Replacements in a minibinder against NusG

The target was NusG, a bacterial protein that accompanies RNA polymerase and regulates transcription termination and antitermination. The site was a largely nonpolar surface of strands and loops, bordered by a helix. All structures and changes in binding described here were computed, not measured.

Target sequence: MSKAQWYVAHTYSGYENKVKLNIEKNIENRGLQDQILEVRVPMQSVIELKNGVEKLADKKLFPGYVLVHMVMNDETWYVVRNTRGVTGFVGPGSKAVPLTPGEIENLGFGSVSSDSKQERLLIDFSPGDSVTVIGGAWKGTAGIITEINDAKKTVAINVDMFGRSTKVELGFSEIRRI

Starting binder, a helical protein of 74 residues: SERRRIIARLYAEMYRVVDEYFDRLEEVGDDPREIRRLPEEAHDAVMELLMRLREHGVSMFDVLRRFHEYMEAR

Backbone model:
């Protein structure tokens, strides 16, 4: 028996949750629960700054895509591909290509390693980015990245405090992109 | 580095596939057969480039994110 792996199915944008439900219904109808194990629409929680107020919002991490944990064979492939709203699997010639372990870790499905979280955060920062400070003495302030020190794992940001621009150096784990 | 240059070239090729798709879409007008064929051709080309990018360690999600961001910008 082949092992279940994670695959990516393409959907029309905005149809991800409907497609998830349709796949799950087809699994039940075909009795494939032992082979198609999980369907996920990847989401991330972000902090949005609206009129100076922080709000927690859920955003689709990957619009137009649904992840399927499944044993790949002709029957499971057919059921997923022919589900209403699925346009195909990600891969050349509509052949499904499984996610690598590294790609799965980048999604945050395995939450046992804090080092993996820090590595993902490091990838997204650039000078000129707006950030909110989420740790340390400057928690709750917003600023703009001026410099990045990859070797030290720090950023320099300018924060506006009481009408003054103050430069502070913070670790990557102490900030979040707006 | 050699790896970074290859990755940059592959992304540039992907962007050219998208540009060509939109240019051809403007040219074909209302021809139903060409309208159906263009998305399939562009998709296949992007998937081949995705596989080449993954061979150099680029995450599938990073490739797909960049692809769709470029598509939306057009």
């Amino acid at each position: 028996m082949s092992k279940a792996q994670w695959y990516v199915a393409h959907t029309y944008s905005g149809y991800e949750n409907k497609v998830k439900l349709n796949i799950e219904k087809n699994i039940e109808n075909r009795g494939l629960q032992d082979q198609i194990l999980e369907v996920r629409v990847p989401m991330q929680s972000v902090i949005e700054l609206k009129n100076g107020v922080e709000k927690l919002a859920d955003k689709k991490l990957f619009p137009g895509y649904v992840l399927v944990h499944m044993v790949m064979n002709d029957e499971t492939w057919y059921v997923v591909r022919n589900t209403r709203g699925v346009t195909g699997f990600v891969g050349p010639g509509s052949k499904a290509v499984p996610l690598t372990p590294g790609e799965i870790e980048n999604l945050g499905f395995g939450s046992v390693s804090s080092d993996s979280k820090q590595e993902r955060l490091l990838i997204d920062f650039s000078p000129g980015d707006s950030v909110t400070v989420i740790g340390g003495a400057w928690k709750g302030t917003a600023g703009i990245i001026t410099e990045i020190n990859d070797a030290k794992k720090t950023v320099a940001i300018n924060v506006d405090m009481f009408g003054r621009s103050t430069k502070v150096e913070l670790g990557f784990s102490e900030i979040r992109r707006i | 580095s050699e790896r970074r240059r290859i990755i940059a070239r592959l992304y540039a090729e992907m962007y050219r596939v998208v540009d060509e798709y939109f240019d051809r879409l403007e040219e074909v007008g209302d021809d139903p057969r060409e309208i159906r064929r263009l998305p399939e051709e562009a998709h296949d080309a992007v998937m081949e480039l995705l596989m080449r990018l993954r061979e150099h360690g680029v995450s599938m999600f990073d490739v797909l994110r960049r692809f769709h961001e470029y598509m939306e910008a057009r």

In the starting model, the binder's second helix laid Met47 and Met51 along the target's Val90 to Val97 loop, while its Arg54 formed a salt bridge with target Glu103. From the third helix, Met60, Phe61 and Leu64 met a hydrophobic patch that included target Val8, Phe62, Val90 and Leu99. Each step was compared with the parent sequence, the best design up to that point. Replacements always refer to the binder.

Introduced together into the starting binder, glutamine in place of Glu48, aspartate in place of Ser59 and valine in place of Phe61 produced a predicted gain in binding. Val61 kept contact with target Phe62 and Leu107 but gave up the ring's reach to Val8, Leu67, Leu99 and Glu103. Asp59 formed a hydrogen bond to target Asn106, although it sat near the like charge of Glu103. Gln48, like its predecessor, only grazed target Pro92. The new bond may have helped, but no replacement could be credited alone. All three were carried forward.

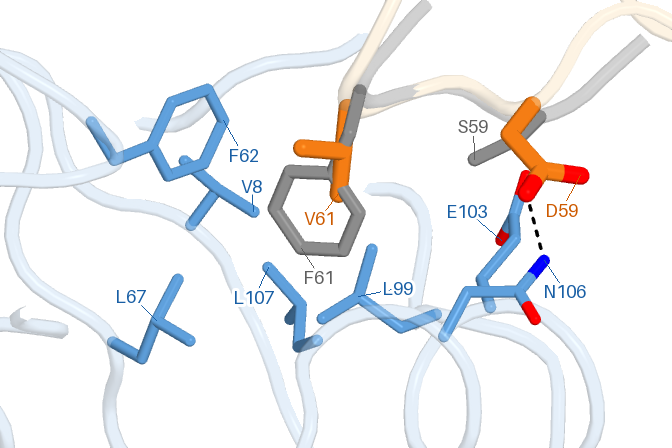
Valine in place of Phe61 and aspartate in place of Ser59 near target Phe62, Glu103, Asn106 and Leu107, with old side chains gray, new ones orange and target residues blue. Dashes in these pictures mark polar contacts in a single prediction; the discussion ignores those that don't recur across predictions.

The binder with arginine in place of Glu34, aspartate in place of Arg36 and histidine in place of Met47 was predicted to underperform the parent sequence. Arg34 stayed clear of the target, while Asp36 reached its Tyr12 and Ser13. His47 made a hydrogen bond to the backbone of target Gly91 but lost methionine's contact with Pro92. Exposed polar groups must shed water to pair, so the new bonds may not have repaid the lost packing. The variant was set aside.

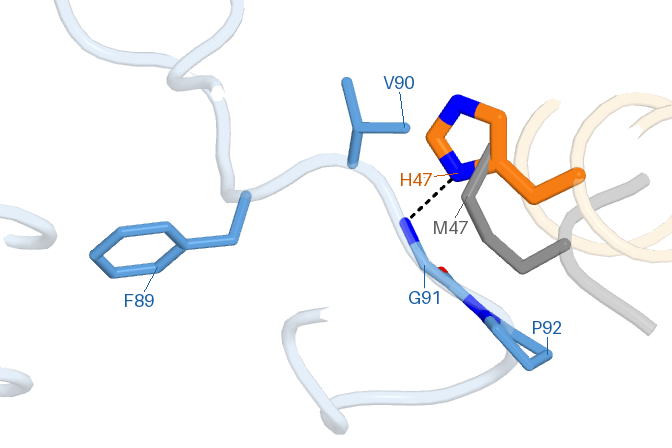
Histidine in place of Met47 beside target Val90, Gly91 and Pro92.

Tyrosine in place of Arg54, arginine in place of Val58 and phenylalanine in place of Arg65 pointed to a large loss of predicted affinity, and were dropped. The variant could not be placed reliably on the target. Of the original residues, only Arg54 had been firmly engaged, bonding to target Glu103 and the backbone of Pro98. Tyrosine cannot form that salt bridge, a plausible though unisolated cause.

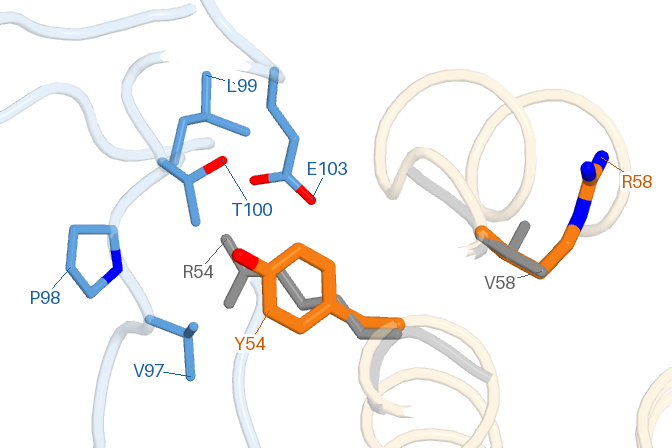
Tyrosine in place of Arg54 and arginine in place of Val58, laid onto the earlier pose near target Pro98 and Glu103.

Introduced into the parent sequence, alanine in place of Met60, leucine in place of Val61 and tyrosine in place of Leu64 produced a large predicted loss in binding. No dependable bound arrangement emerged. Alanine would shorten the side chain that had rested on target Leu99, while tyrosine would put a bulky, polar-tipped ring against Phe62, Tyr65 and Val90. Either could have spoiled the fit, and none of the replacements was kept.

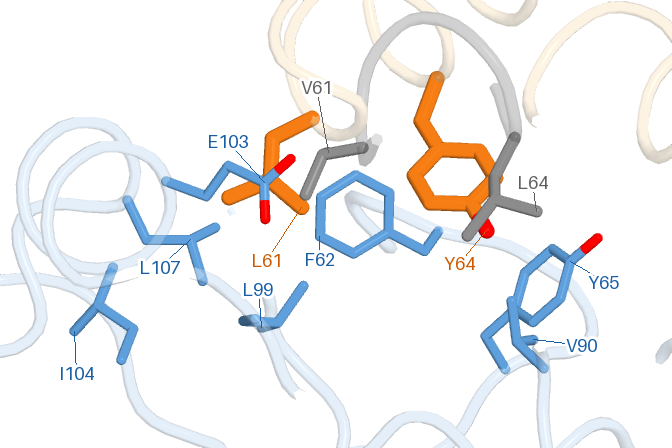
Leucine in place of Val61 and tyrosine in place of Leu64 near target Phe62, Tyr65, Val90 and Leu107.

The binder with alanine in place of Ile35, phenylalanine in place of Arg54 and valine in place of Met60 fell far below the parent sequence in predicted binding. Its position on the target was uncertain. Ile35 had made no lasting contact, so suspicion fell on the loss of arginine's charge and methionine's length, although their effects could not be separated. The parent sequence stood.

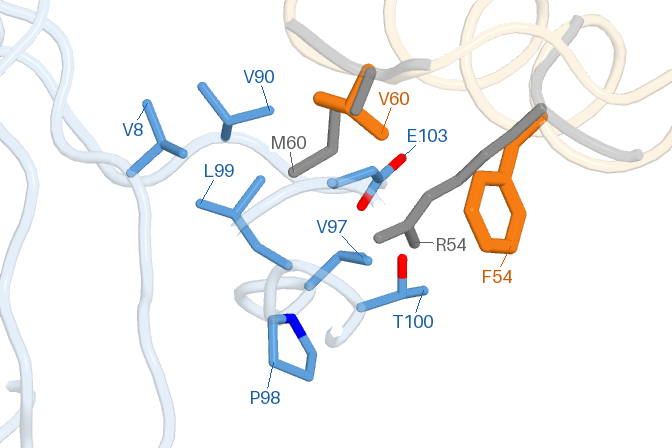
Phenylalanine in place of Arg54 and valine in place of Met60, laid onto the earlier pose near target Pro98, Leu99 and Glu103.

Tryptophan in place of His43 brought a predicted gain in affinity. Histidine had only brushed target Phe89 and Gly91, whereas tryptophan packed against His10 and Val90. Elsewhere, binder Glu72 gained a hydrogen bond to target Ser13. The broader ring appeared to cover surface that histidine had left unused, and Trp43 joined the parent sequence.

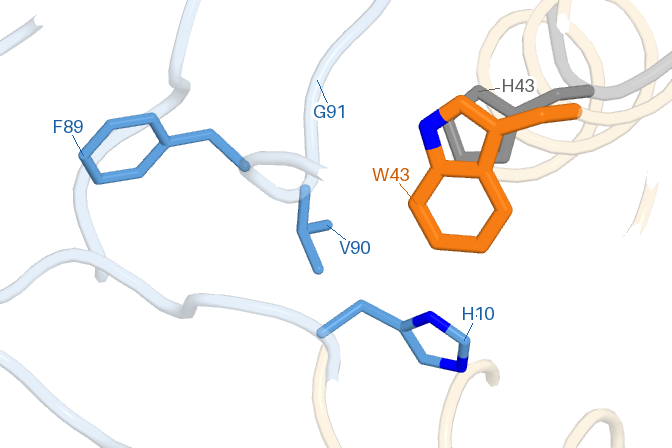
Tryptophan in place of His43 among target His10, Phe89, Val90 and Gly91.

Introduced together, tyrosine in place of Gln48, tryptophan in place of Met60 and tyrosine in place of His68 produced a steep fall in predicted binding and were discarded. The modelling gave no trustworthy complex. Met60 had fitted against target Val90 and Leu99, and His68 had bonded to the backbone of target Pro63. Larger rings may not have fitted these spaces, though the responsible replacement remained unknown.

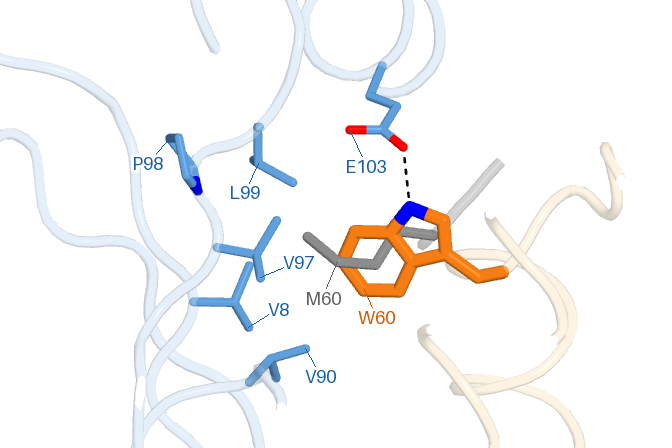
Tryptophan in place of Met60 near target Val8, Val90, Val97 and Leu99.

The binder with phenylalanine in place of Leu64 was predicted to underperform the parent sequence by a wide margin. Leucine had nestled among target Phe62, Tyr65 and Val90, and with phenylalanine no convincing pose was found. Both residues are hydrophobic, so this single replacement suggested a limit on size or shape, consistent with the earlier variant carrying tyrosine here. Leu64 stayed.

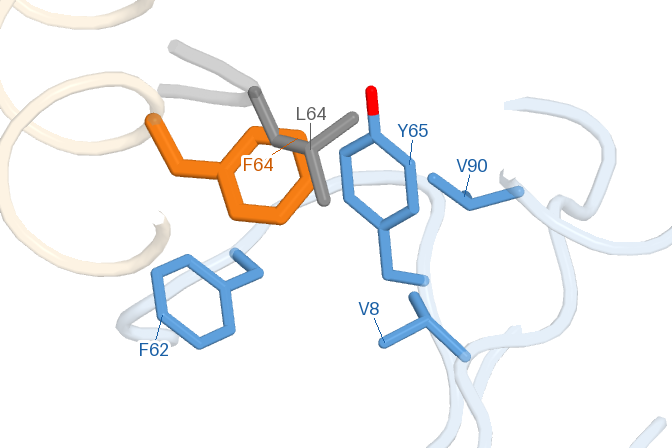
Phenylalanine in place of Leu64 among target Val8, Phe62, Tyr65 and Val90.

Glutamine in place of Trp43 registered as a predicted loss of affinity. The packing on target His10 and Val90 vanished, the binder shifted, and its Glu72 lost the bond to target Ser13. Tryptophan had now surpassed both histidine and glutamine, supporting the inference that this position benefited from a large, mostly nonpolar surface. It was retained.

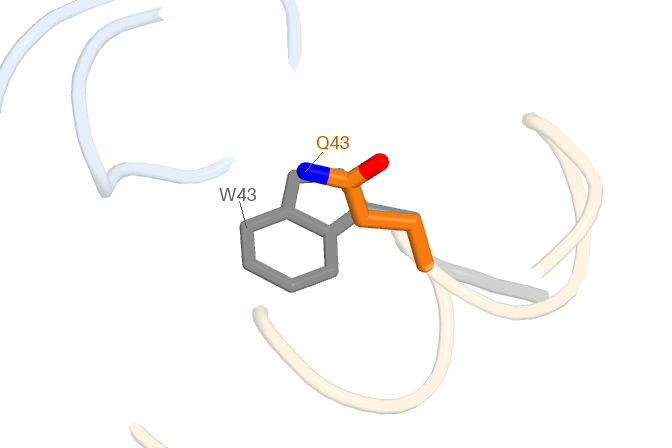
Glutamine in place of Trp43, with the old binder laid onto the new pose and no target residue close enough to draw.

Introduced into the parent sequence, serine in place of Arg36, glutamate in place of Asp44 and isoleucine in place of Arg65 produced essentially no net change in predicted binding. In a shifted pose, Ser36 touched target Tyr12 and Ile65 packed on Phe62. Glu44 preserved aspartate's hydrogen bond to the backbone of target Gly93 and also met Pro92. Additional contacts thus did not guarantee a better design, and these replacements were not adopted.

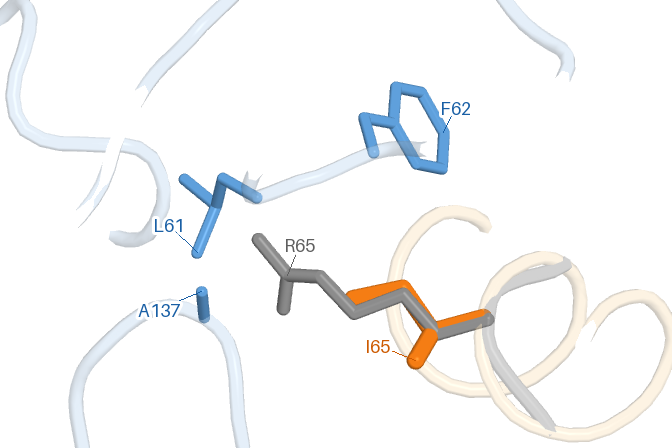
Isoleucine in place of Arg65 near target Leu61 and Phe62, with the old binder laid onto the new pose.

The binder with isoleucine in place of Leu64 bound less well than the parent sequence in the prediction. Isoleucine still met target Phe62, Tyr65 and Val90, but the backbone hydrogen bond with Tyr65 was lost, the pose moved, and binder Glu72 parted from target Ser13. Isoleucine has the same volume as leucine but branches nearer the backbone, so shape itself seemed to matter. Leucine was again kept.

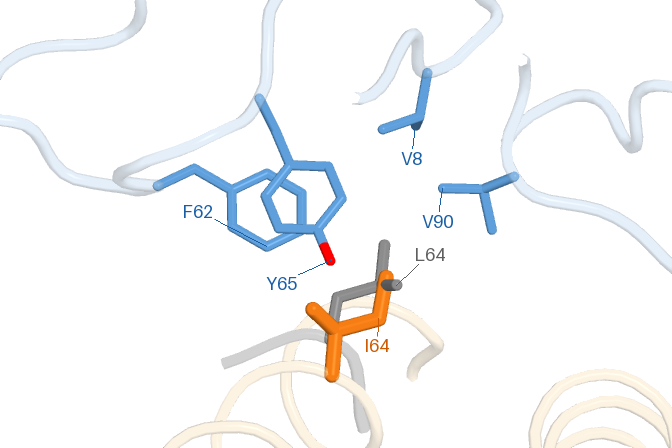
Isoleucine in place of Leu64 among target Val8, Phe62, Tyr65 and Val90.

Methionine in place of Arg4 registered as a predicted gain in affinity and was carried forward. Neither residue, in the binder's first helix, made a persistent contact with the target. Elsewhere, binder Val61 gained packing on target Glu103 and Asn106, and binder Asp62 bonded to Asn106. The effect was presumably indirect, and the contacts did not reveal how it arose.

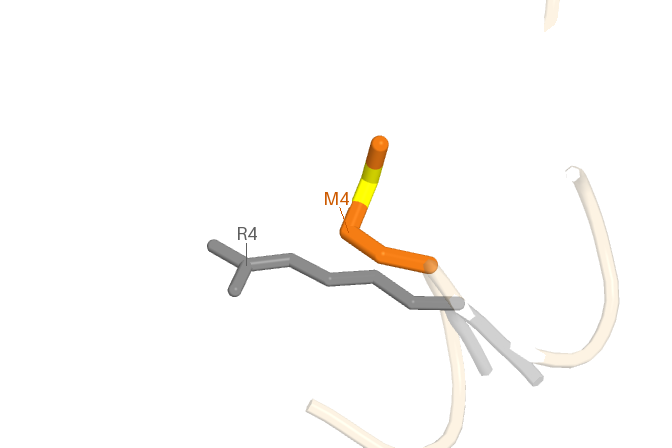
Methionine in place of Arg4, with no target residue close enough to draw.

Introduced into the parent sequence, isoleucine in place of Met51, arginine in place of Asp59 and glutamine in place of Arg66 produced a large predicted loss in binding. Ile51 touched target Pro92 but no longer reached Val97. Arg59 lost the hydrogen bond to target Asn106 and formed no salt bridge with Glu103, despite its complementary charge. Gln66 made no steady contact. The binder shifted, drawing its Met60 off target Val90 and its Arg37 near the like charge of target Arg81. The blame could not be apportioned, and the set was dropped.

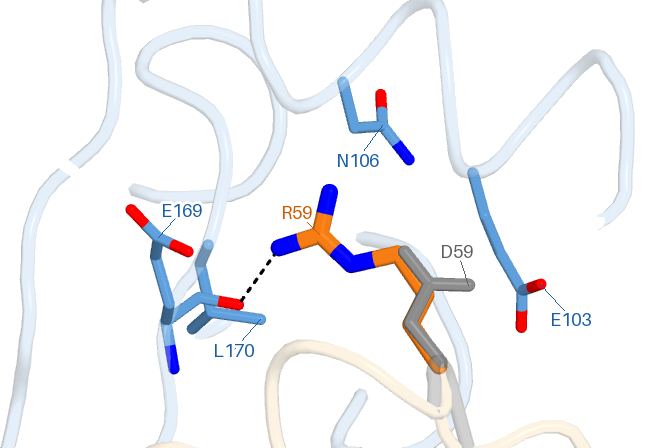
Arginine in place of Asp59 near target Glu103 and Asn106, with the old binder laid onto the new pose.

The binder with tyrosine in place of Asp44 was expected to underperform the parent sequence and was not retained. Tyrosine rested against target Gly93 without making aspartate's hydrogen bond to its backbone, and binder Met47 lost contact with target Pro92. Glycine offers little to pack against but leaves its backbone accessible, which probably favored a polar partner.

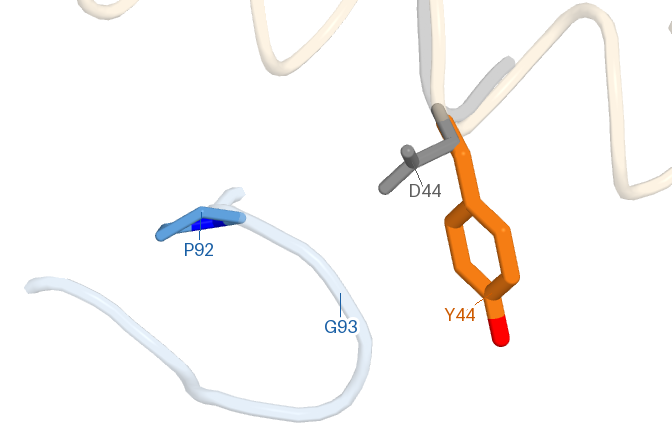
Tyrosine in place of Asp44 beside target Pro92 and Gly93.

Valine in place of Asp62 left predicted affinity about where it was. The bond to target Asn106 disappeared, and valine only skimmed Ile123 and Ser126. As the pose shifted, binder Met4 reached target Pro127 and binder Arg66 paired with target Asp129, but binder Glu69 approached the like charge of target Asp124. Gains and losses apparently cancelled, and the parent sequence was unchanged.

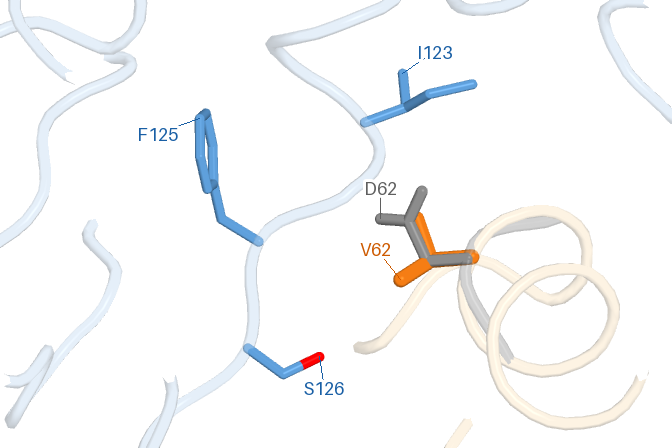
Valine in place of Asp62 near target Ile123, Phe125 and Ser126, with the old binder laid onto the new pose.

Introduced alone, glutamate in place of Asp44 produced no appreciable change in predicted binding. It kept the hydrogen bond to target Gly93 and added packing on Pro92. Read beside the tyrosine result, this suggested that the bond mattered more than the length of the acid supplying it. Asp44 remained.

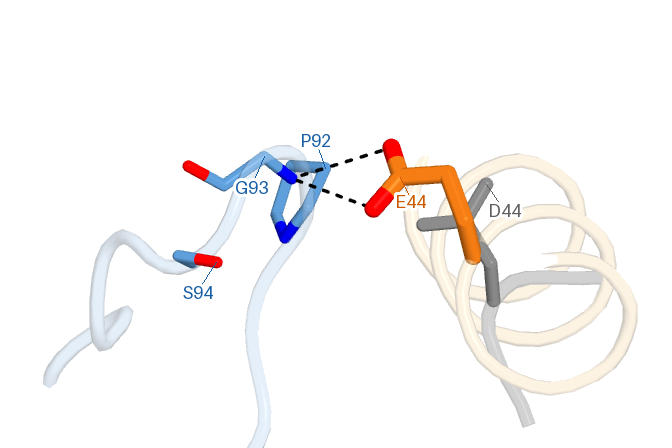
Glutamate in place of Asp44 beside target Pro92, Gly93 and Ser94.

The binder with glutamate in place of Met51 fell short of the parent sequence in predicted binding. Methionine had spanned target Pro92 and Val97, whereas glutamate scarcely reached Pro92. Binder Arg54 also lost its bond to target Pro98, and binder Met60 its contact with target Val90. A charged group seemed ill suited to this nonpolar surface, and Met51 was kept.

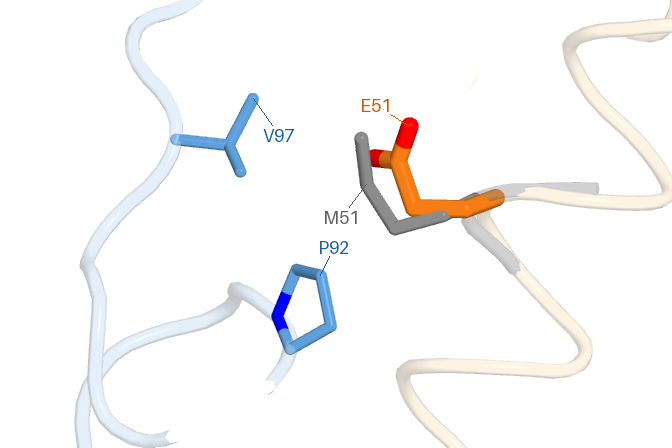
Glutamate in place of Met51 near target Pro92 and Val97.

Glutamate in place of Arg9, glutamine in place of His56 and valine in place of Asp62 together brought a predicted gain in affinity and were adopted. Val62 exchanged the bond with target Asn106 for packing on Asp124. Binder Met4, Arg65 and Arg66 gained contacts with target Pro127, Leu122 and Asp129, respectively. Since valine alone had been neutral, one or both of the other replacements presumably contributed. Neither made steady contact with the target, so their role was unexplained.

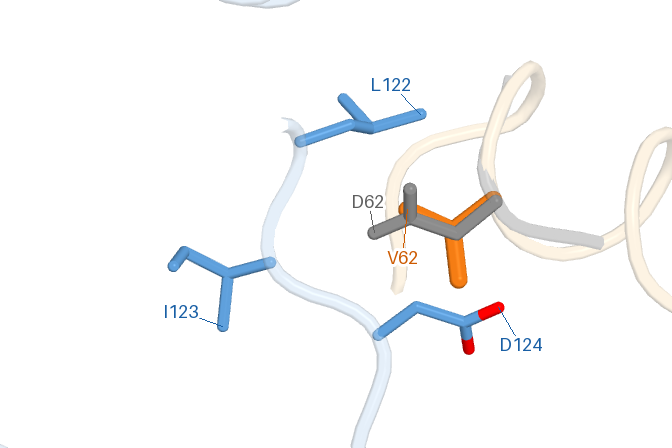
Valine in place of Asp62 near target Leu122, Ile123 and Asp124, with the old binder laid onto the new pose.

This design was the best overall, with a confidently modelled interface and predicted binding far better than that of the starting binder. It carried Met4, Glu9, Trp43, Gln48, Gln56, Asp59, Val61 and Val62.

Final sequence: SERMRIIAELYAEMYRVVDEYFDRLEEVGDDPREIRRLPEEAWDAVMQLLMRLREQGVDMVVVLRRFHEYMEAR

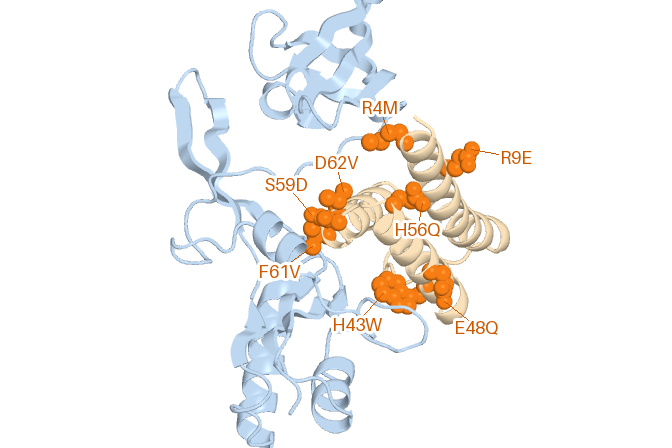
The whole final complex, with the target pale blue, the binder pale orange and side chains that differ from the start shown as orange spheres.

The predictions favored a closely fitted hydrophobic center. Single replacements supported leucine at binder position 64 against target Phe62, Tyr65 and Val90, tryptophan at 43 against His10 and Val90, and methionine at 51 across Pro92 and Val97. Binder Met47, Met60 and Val61 completed this surface, but were tested only in combinations.

Around that center, the predictions favored specific polar partners, most clearly aspartate or glutamate at 44 for the backbone of target Gly93. Grouped replacements gave weaker support to binder Arg54 for target Glu103 and Pro98, Asp59 for Asn106, and His68 for Pro63. In the final model, binder Arg66 also paired with target Asp124 and Asp129, and binder Glu69 with target Arg177. The predictions argued against an aromatic ring or isoleucine at 64, a smaller polar residue at 43, an acid at 51 and tyrosine at 44, and every variant that replaced Arg54 or Met60 fared far worse.